Changing a nanobody against a bacterial VHL beta domain protein

The surface this nanobody covers is a set of beta strands and the loops beside them, with hydrophobic side chains, a glycine-containing stretch and several arginines. It belongs to a von Hippel-Lindau disease tumour suppressor beta domain-containing protein from Alcaligenaceae. The structures here are computed, and every outcome is a predicted change in binding, with nothing measured.

The target sequence is MKRSLPVLPCEHEASLASIESHTPTEVTFLNDSDERVTVYWLGFDGNRVKYMDLAAGGSYRQQTYLSHPWVVAGANDRCLGLYLPRATRGVAVVGSPATR

The starting nanobody is QVQLVESGGGLVQAGGSLRLSCAASESIDSFESMGWFRQAPGPEREFVATIIIDLDDTYYRNSVKGRFTISRDNAKNTVYLQMNNMKPEDTAVYYCAAQPPVSRGSRYVEFYWGQGTQVTVSS

Computed backbone of the complex, before any changes:
């Protein structure tokens, strides 16, 4: 899985926040689930900031930085997964792991 | 306005193969992604396969991994779905979808859709 980002467990959300970084990068979010999801940036205070709603099968590119965690949430804003960007462009696959 | 035209649907026996085509009225490189969805009897279209265009990466619904392959031919503005080892549960109307780049400030992803092509897998 050369571009897929690992999914971090949702119980870690309360302990994560963005840390100022000088290393720009990019994450493509792909909704491989059966439901609409919402993509949140975890700000410097650890609070969710909404960036995008993705229908099932939807994707988009998001500019970000190293050490900036992201949350993808499903129905009722329930966390489905957490993603940490890498220095190279990555793909956050929601709902199932990618195999190539 | 983007037009997507599917072709290649039909009747196939279980274990057989079928190849769908989707011709786009614009260059494939103008999209964020292109892919395939399907709708069996029921309320929702389900995701099948997608290509993230600028990465040239492919992703599949788990139930079709290893059996279906999405590909593209930029010269023909066409995306294909090769469906092998087909099963009765693959019976559905298959829709081609193209996702434009997300506009700045948009909070929702939209798709352009084809008219759909029926695929029926007989047991």
């Amino acid at each position: 899985m050369k571009r897929s980002l690992p999914v971090l467990p949702c119980e870690h959300e309360a302990s994560l926040a963005s840390i100022e970084s000088h290393t720009p990068t990019e994450v493509t979010f792909l909704n491989d689930s059966d439901e609409r999801v919402t993509v949140y940036w975890l700000g410097f205070d650890g609070n969710r900031v909404k960036y995008m709603d993705l229908a099932a099968g939807g994707s988009y590119r998001q500019q970000t930085y190293l050490s900036h965690p992201w949350v993808v949430a499903g129905a009722n804003d329930r966390c489905l997964g957490l993603y940490l960007p890498r220095a190279t462009r990555g793909v956050a696959v929601v709902g199932s792991p990618a195999t190539r | 306005q983007v037009q997507l035209v599917e072709s290649g649907g039909g009747l196939v026996q279980a274990g057989g193969s079928l190849r769908l085509s989707c011709a786009a009225s614009e260059s494939i490189d103008s999209f964020e992604s292109m892919g395939w969805f399907r709708q069996a009897p029921g309320p929702e279209r389900e995701f099948v396969a997608t290509i993230i265009i600028d990465l040239d990466d492919t992703y599949y619904r788990n139930s079709v991994k290893g059996r279906f392959t999405i590909s593209r031919d930029n010269a023909k503005n066409t995306v294909y779905l090769q469906m092998n080892n087909m099963k009765p549960e693959d019976t559905a109307v298959y829709y081609c979808a193209a996702q434009p780049p997300v506009s700045r400030g948009s909070r929702y992803v939209e798709f352009y859709w084809g008219q759909g092509t029926q695929v029926t897998v007989s047991s």

Numbering runs sequentially along each chain, not by an antibody scheme. Every change is in the nanobody, and each variant is compared with the parent sequence, the best design up to that point.

What does D54V do in CDR2? The predicted effect is negative. Asp54 sits near the like-charged Glu26 of the target but forms salt bridges with target Arg61 and Arg89. Valine can make neither bridge, and the variant has no reliable pose, so the attraction probably outweighs the repulsion.

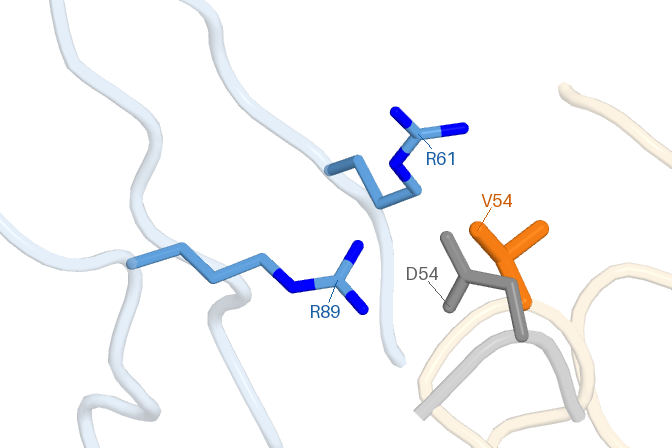
D54V beside target Arg61 and Arg89, with the old side chain gray, the new one orange and target residues blue. In every panel, a dashed line is a polar contact in that particular model; some don't hold up in repeat predictions, and the text doesn't count them.

How about E32K in CDR1? This variant is predicted to bind more weakly. Glu32 rests on target Tyr60 and pairs with target Arg61. The new placement is uncertain, but lysine would likely put one positive charge against another.

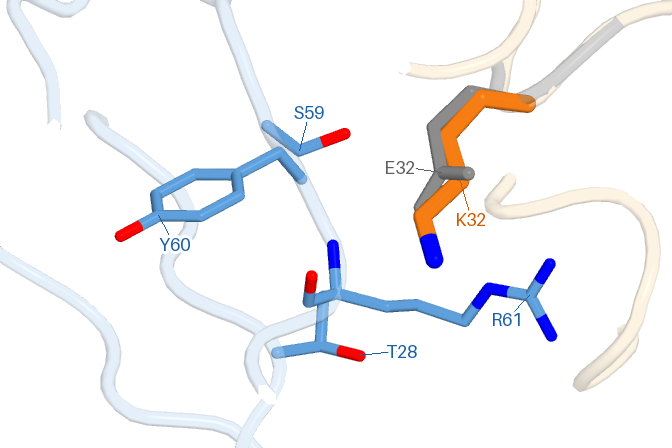
E32K laid onto the earlier pose, near target Tyr60 and Arg61.

What happens when E32D is paired with R107N in CDR3? Predicted binding is about the same, and the parent sequence stays. The shorter Asp32 hardly reaches target Tyr60 or Arg61, though it keeps the negative charge. Asn107 gives up a hydrogen bond to the backbone of target Lys50, escapes that residue's like charge, and keeps a backbone pairing with target Asp53. These effects may offset one another.

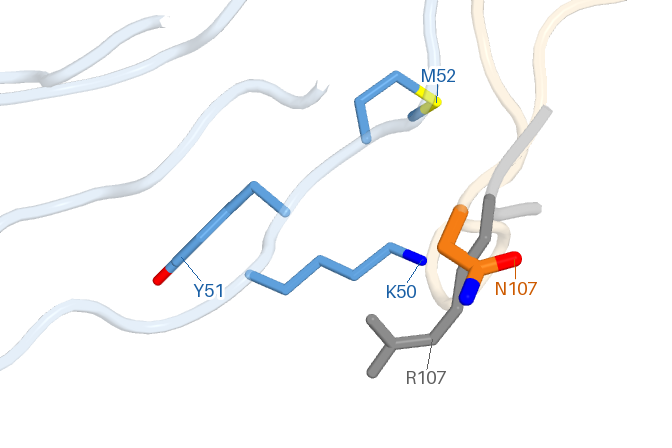
R107N near target Lys50, Tyr51 and Met52.

How do T50E and D54T fare together in CDR2? The calculation disfavors them and cannot place the nanobody with confidence. Thr50 lies against target Leu30, an awkward neighbor for a charged group, and threonine at 54 cannot form salt bridges. Either change could be responsible.

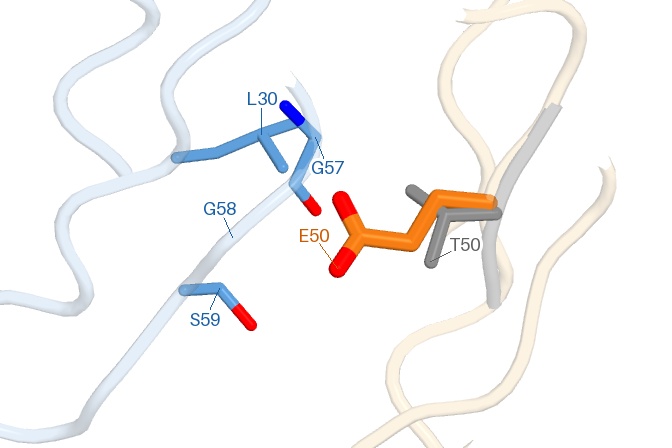
T50E laid onto the earlier pose, near target Leu30 and Ser59.

What about V102I with R107W, both in CDR3? The result is a predicted loss. Val102 packs against target Met52 and Tyr60, while Arg107 lies by target Lys50 and Asp53. The new side chains might crowd this area, but without a dependable pose that is a guess.

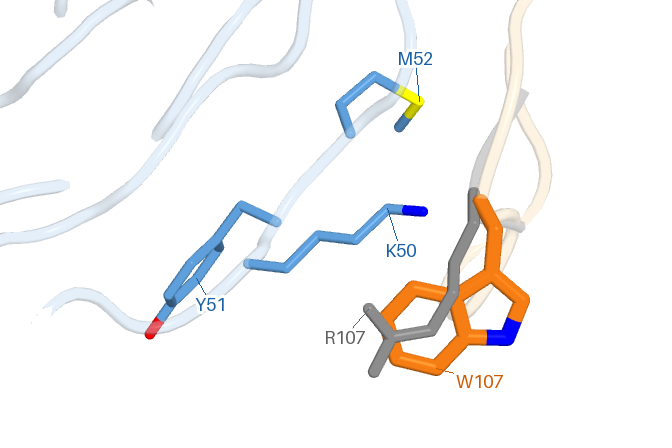
R107W near target Lys50, Tyr51 and Met52.

And L55N in CDR2 with R107L? This pair is predicted to bind worse, with no settled pose. Leu55 lies against target Arg3 and Arg89, whose hydrocarbon stems may suit it better than they suit asparagine. Leucine at 107 also has no side-chain hydrogen bond to offer, so the cause is unresolved.

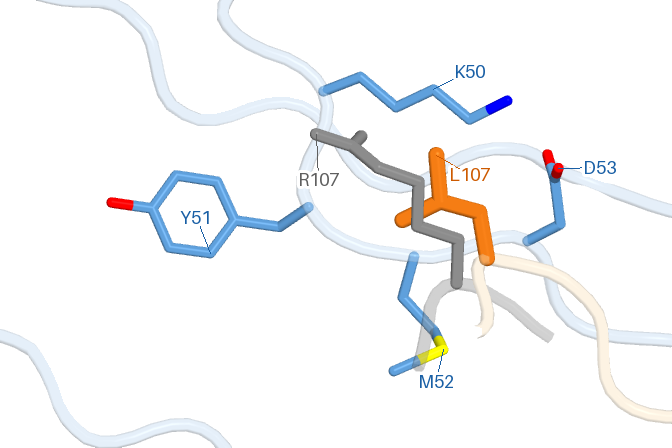
R107L near target Lys50 and Asp53.

What does E32Y bring? Its predicted effect is negative. A ring could in principle pack against target Tyr60, but no trustworthy pose emerges, and the likely cost is the lost charge beside target Arg61.

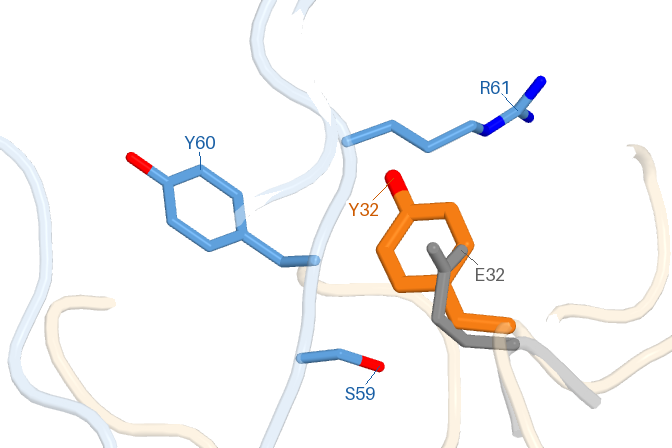
E32Y near target Ser59, Tyr60 and Arg61.

How does the CDR3 pair Q99T and Y108T do? It is predicted to bind more tightly and becomes the parent sequence. Thr99 only grazes target Ser59, where glutamine made a backbone hydrogen bond, and position 108 scarcely meets the target before or after. The new contacts lie elsewhere: nanobody Glu32 bridges to target Arg89, Ser33 hydrogen-bonds to target Ser59, and Val109 reaches target Tyr60. Smaller side chains may let the loops settle differently, though neither change can be credited alone.

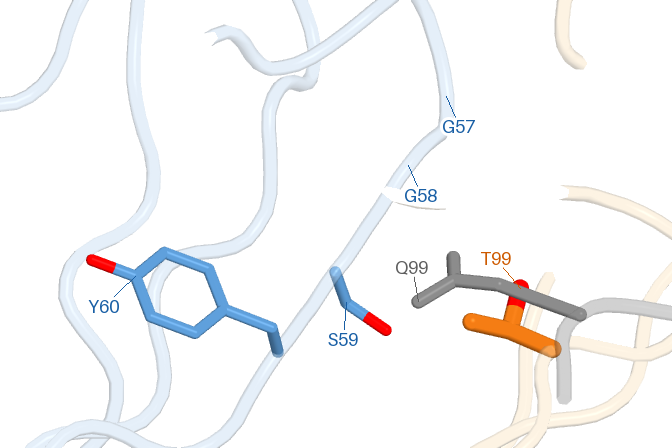
Q99T near target Gly58, Ser59 and Tyr60.

What if T108Y restores the tyrosine while F111Y alters the end of CDR3? The calculation disfavors this variant. Thr108 has little contact to lose, while Phe111 lies on target Gly57 and Gly58. Both replacements add bulk, but the pose is too uncertain to show whether that is the cause.

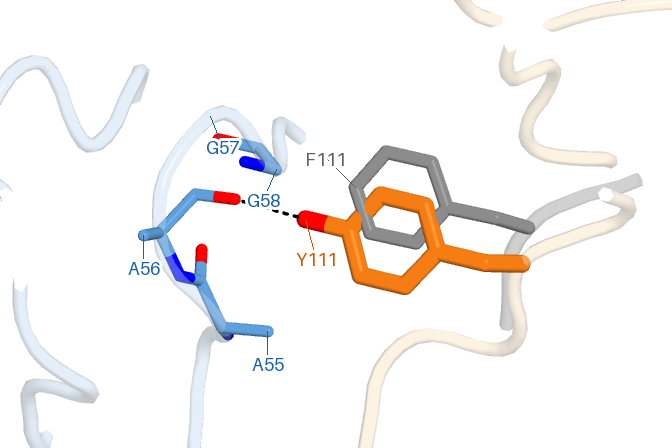
F111Y near target Ala56, Gly57 and Gly58.

Where does E32A lead? To a large predicted loss, with no reliable pose. In this parent sequence Glu32 bridges both Arg61 and Arg89 of the target. Alanine adds no bulk, which points to the missing acid as the problem.

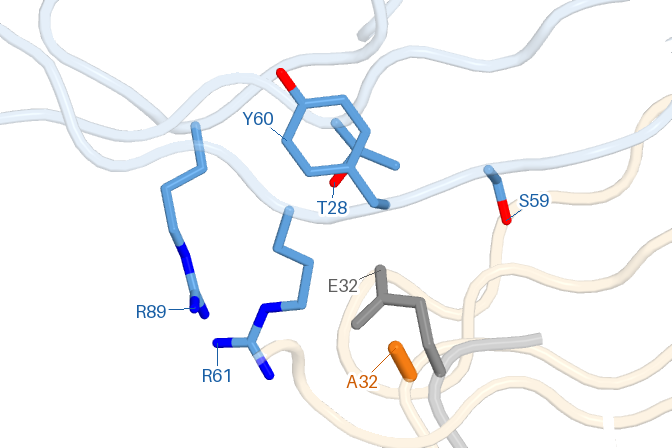
E32A near target Tyr60, Arg61 and Arg89.

How do D54L and T108A compare with the parent sequence? They are predicted to bind far more weakly, and the placement is again doubtful. Leucine cannot replace the bridges from Asp54 to target Arg61 and Arg89. That fits the valine result, although the change at 108 may contribute.

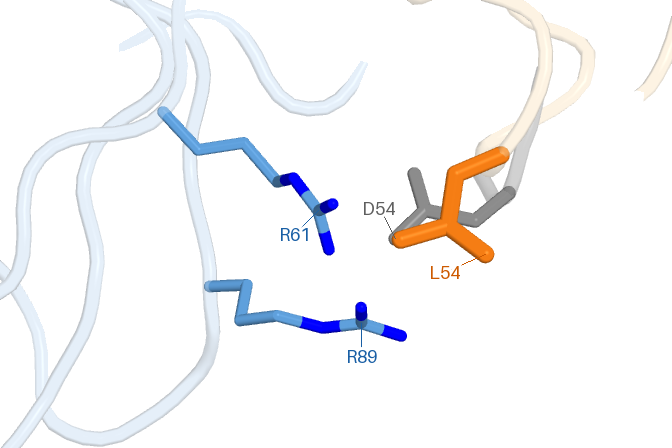
D54L beside target Arg61 and Arg89.

What does F111Y do by itself? It gives a predicted loss. Tyr111 gains a hydrogen bond to the backbone of target Gly58 and still packs there, but no longer rests on target Gly57. The contacts do not clearly explain the outcome, and a new hydrogen bond evidently guarantees no gain.

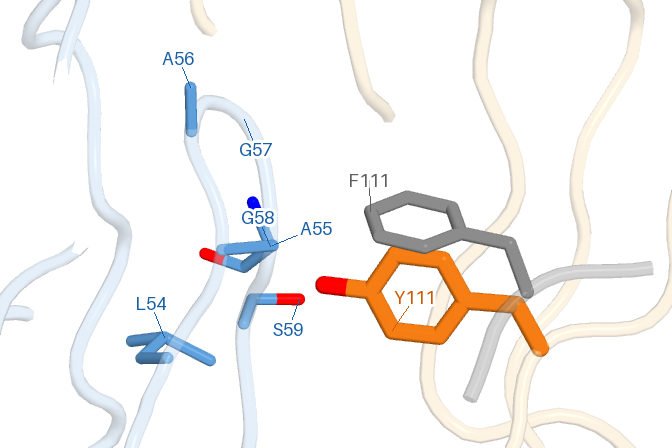
F111Y near target Ala55, Gly57 and Gly58.

And F111A at the same position? It is predicted to bind much more tightly and is carried forward. Where the ring lay on target Gly57 and Gly58, alanine only brushes the surface. Nanobody Thr50 gains a hydrogen bond to target Asp32, Ile52 shifts from target Thr28 to Leu30, and Glu32 meets target Ser59 while losing its bridge to target Arg61. Glycines offer no side-chain pocket, so a ring here may hinder the fit of the rest of the nanobody.

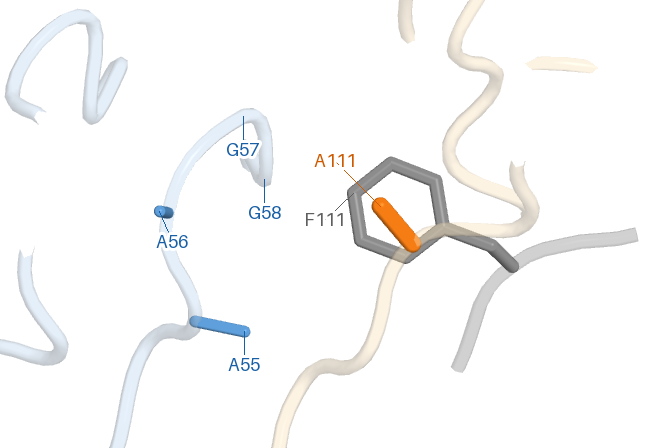
F111A near target Ala55, Ala56, Gly57 and Gly58.

What comes of E32L with T108Y? The predicted effect is strongly negative. Leu32 keeps the packing against target Ser59, Tyr60 and Arg61 but loses the bridge to target Arg89, while Tyr108 gains contact with target Asp53. The changes are not separated, but the result fits the idea that packing cannot replace charge at 32.

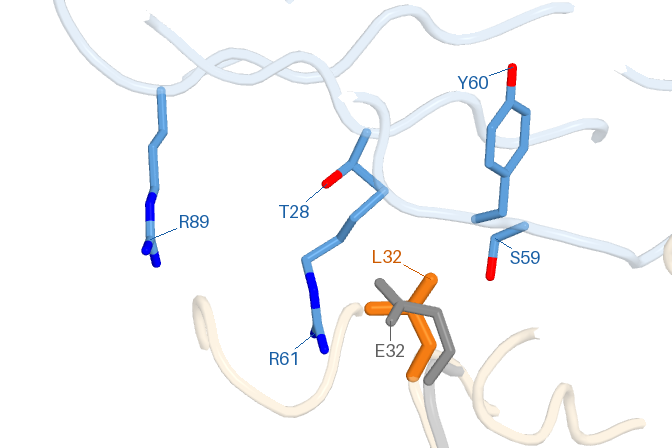
E32L near target Ser59, Tyr60, Arg61 and Arg89.

What difference does R107T make? Essentially none to predicted binding, so the parent sequence stays. The hydrogen bond to target Lys50 disappears, while the backbone pairing with target Asp53 survives. As with asparagine, the backbone seems to supply the contact that counts.

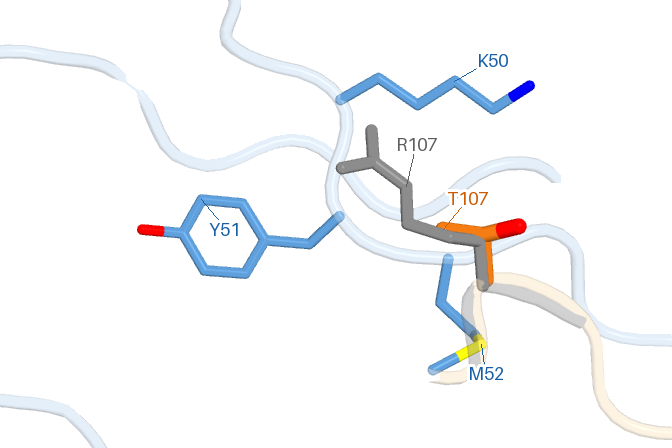
R107T near target Lys50, Tyr51 and Met52.

How does Y59R fare in CDR2? It is predicted to bind worse. Tyr59 covers target Leu30, Val91 and Val93. Arginine keeps the valines and adds a hydrogen bond to target Ser4, but loses the leucine. This hydrophobic patch probably suits a broad ring better.

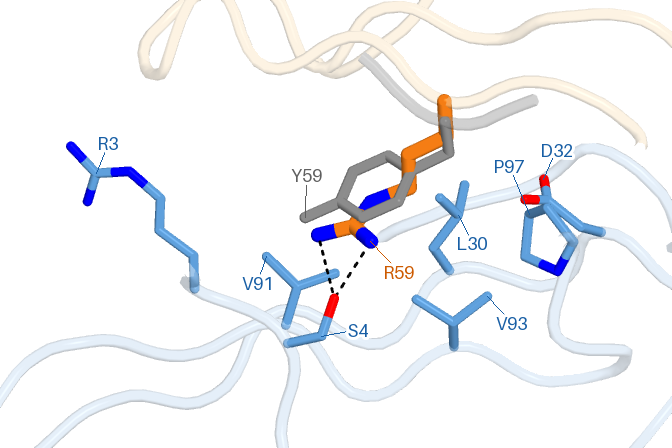
Y59R near target Ser4, Leu30, Val91 and Val93.

What about S33I in CDR1 with Y59M? The calculation strongly disfavors the pair and finds no convincing pose. Isoleucine cannot make the hydrogen bond from Ser33 to target Ser59, and methionine takes the ring off the hydrophobic patch. Their shares of the loss are unknown.

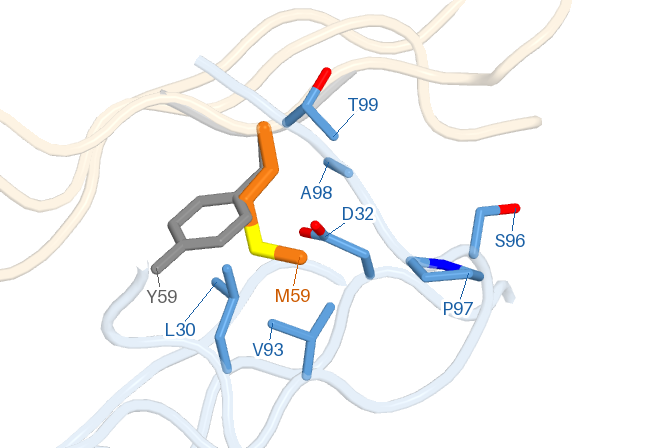
Y59M laid onto the earlier pose, near target Leu30 and Val93.

What follows from D29S in CDR1 with T99S? A predicted gain, and both changes are kept. Position 29 has no steady target contact either way. Ser99 stays against target Gly58 and hydrogen-bonds to the backbone of target Ser59, whereas threonine bonded to target Gly57. Nanobody Glu32 also regains target Arg61, and Thr58 bonds to target Lys2. Serine may fit this stretch more easily, but an indirect effect from 29 remains possible.

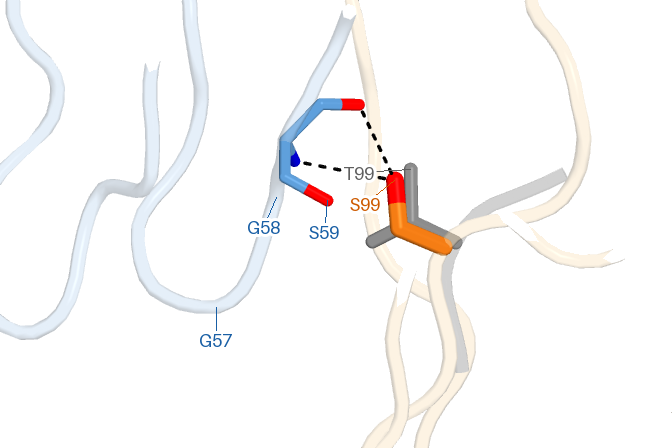
T99S near target Gly57, Gly58 and Ser59.

How do I52F and T58W do in CDR2? They are predicted to bind more weakly. Phe52 contacts target Thr28 and Val91 in place of Leu30, and Trp58 loses the hydrogen bonds to target Lys2, only skimming target Met1. Nanobody Asp54 also loses target Arg89, and Thr50 its bond to target Asp32. The two larger side chains may together displace the loop.

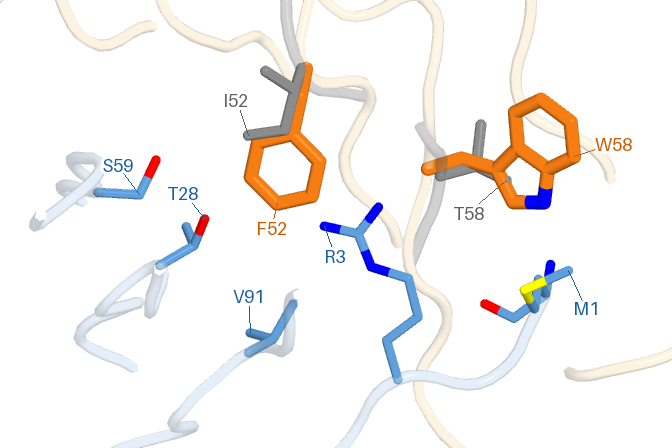
I52F and T58W, with the old binder laid onto the new pose, near target Met1, Thr28 and Val91.

The best design overall carries D29S, Q99S, Y108T and F111A. It has a confidently modelled interface and is predicted to bind far better than the starting nanobody.

Its sequence is QVQLVESGGGLVQAGGSLRLSCAASESISSFESMGWFRQAPGPEREFVATIIIDLDDTYYRNSVKGRFTISRDNAKNTVYLQMNNMKPEDTAVYYCAASPPVSRGSRTVEAYWGQGTQVTVSS

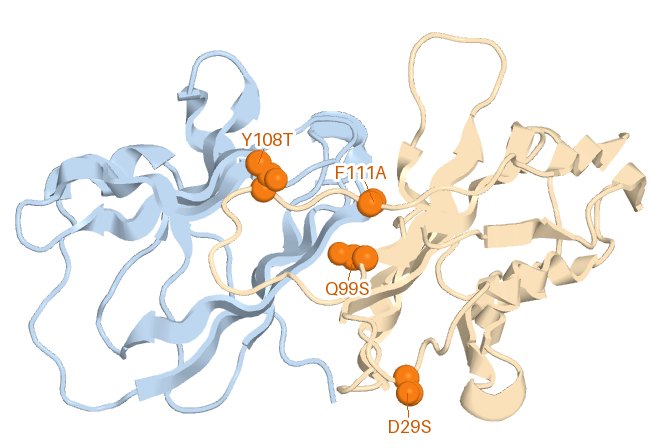
The final complex, with the target pale blue, the nanobody pale orange and side chains that differ from the start as orange spheres.

For this target, the predictions favor acidic side chains at nanobody positions 32 and 54, facing target Arg61 and Arg89. They favor tyrosine at 59 over target Leu30, Val91 and Val93, with Thr50 and Ile52 alongside. Against the target's Gly57 to Ser59 stretch they favor small residues, most clearly alanine at 111 and, less certainly, serine at 33 and 99. Nanobody positions 107 and 109 pair with the backbone of target Asp53, and 107 tolerates small polar replacements. The things to avoid are removing either acid, putting arginine on the hydrophobic patch, placing a ring at 111, and enlarging 52 and 58 together.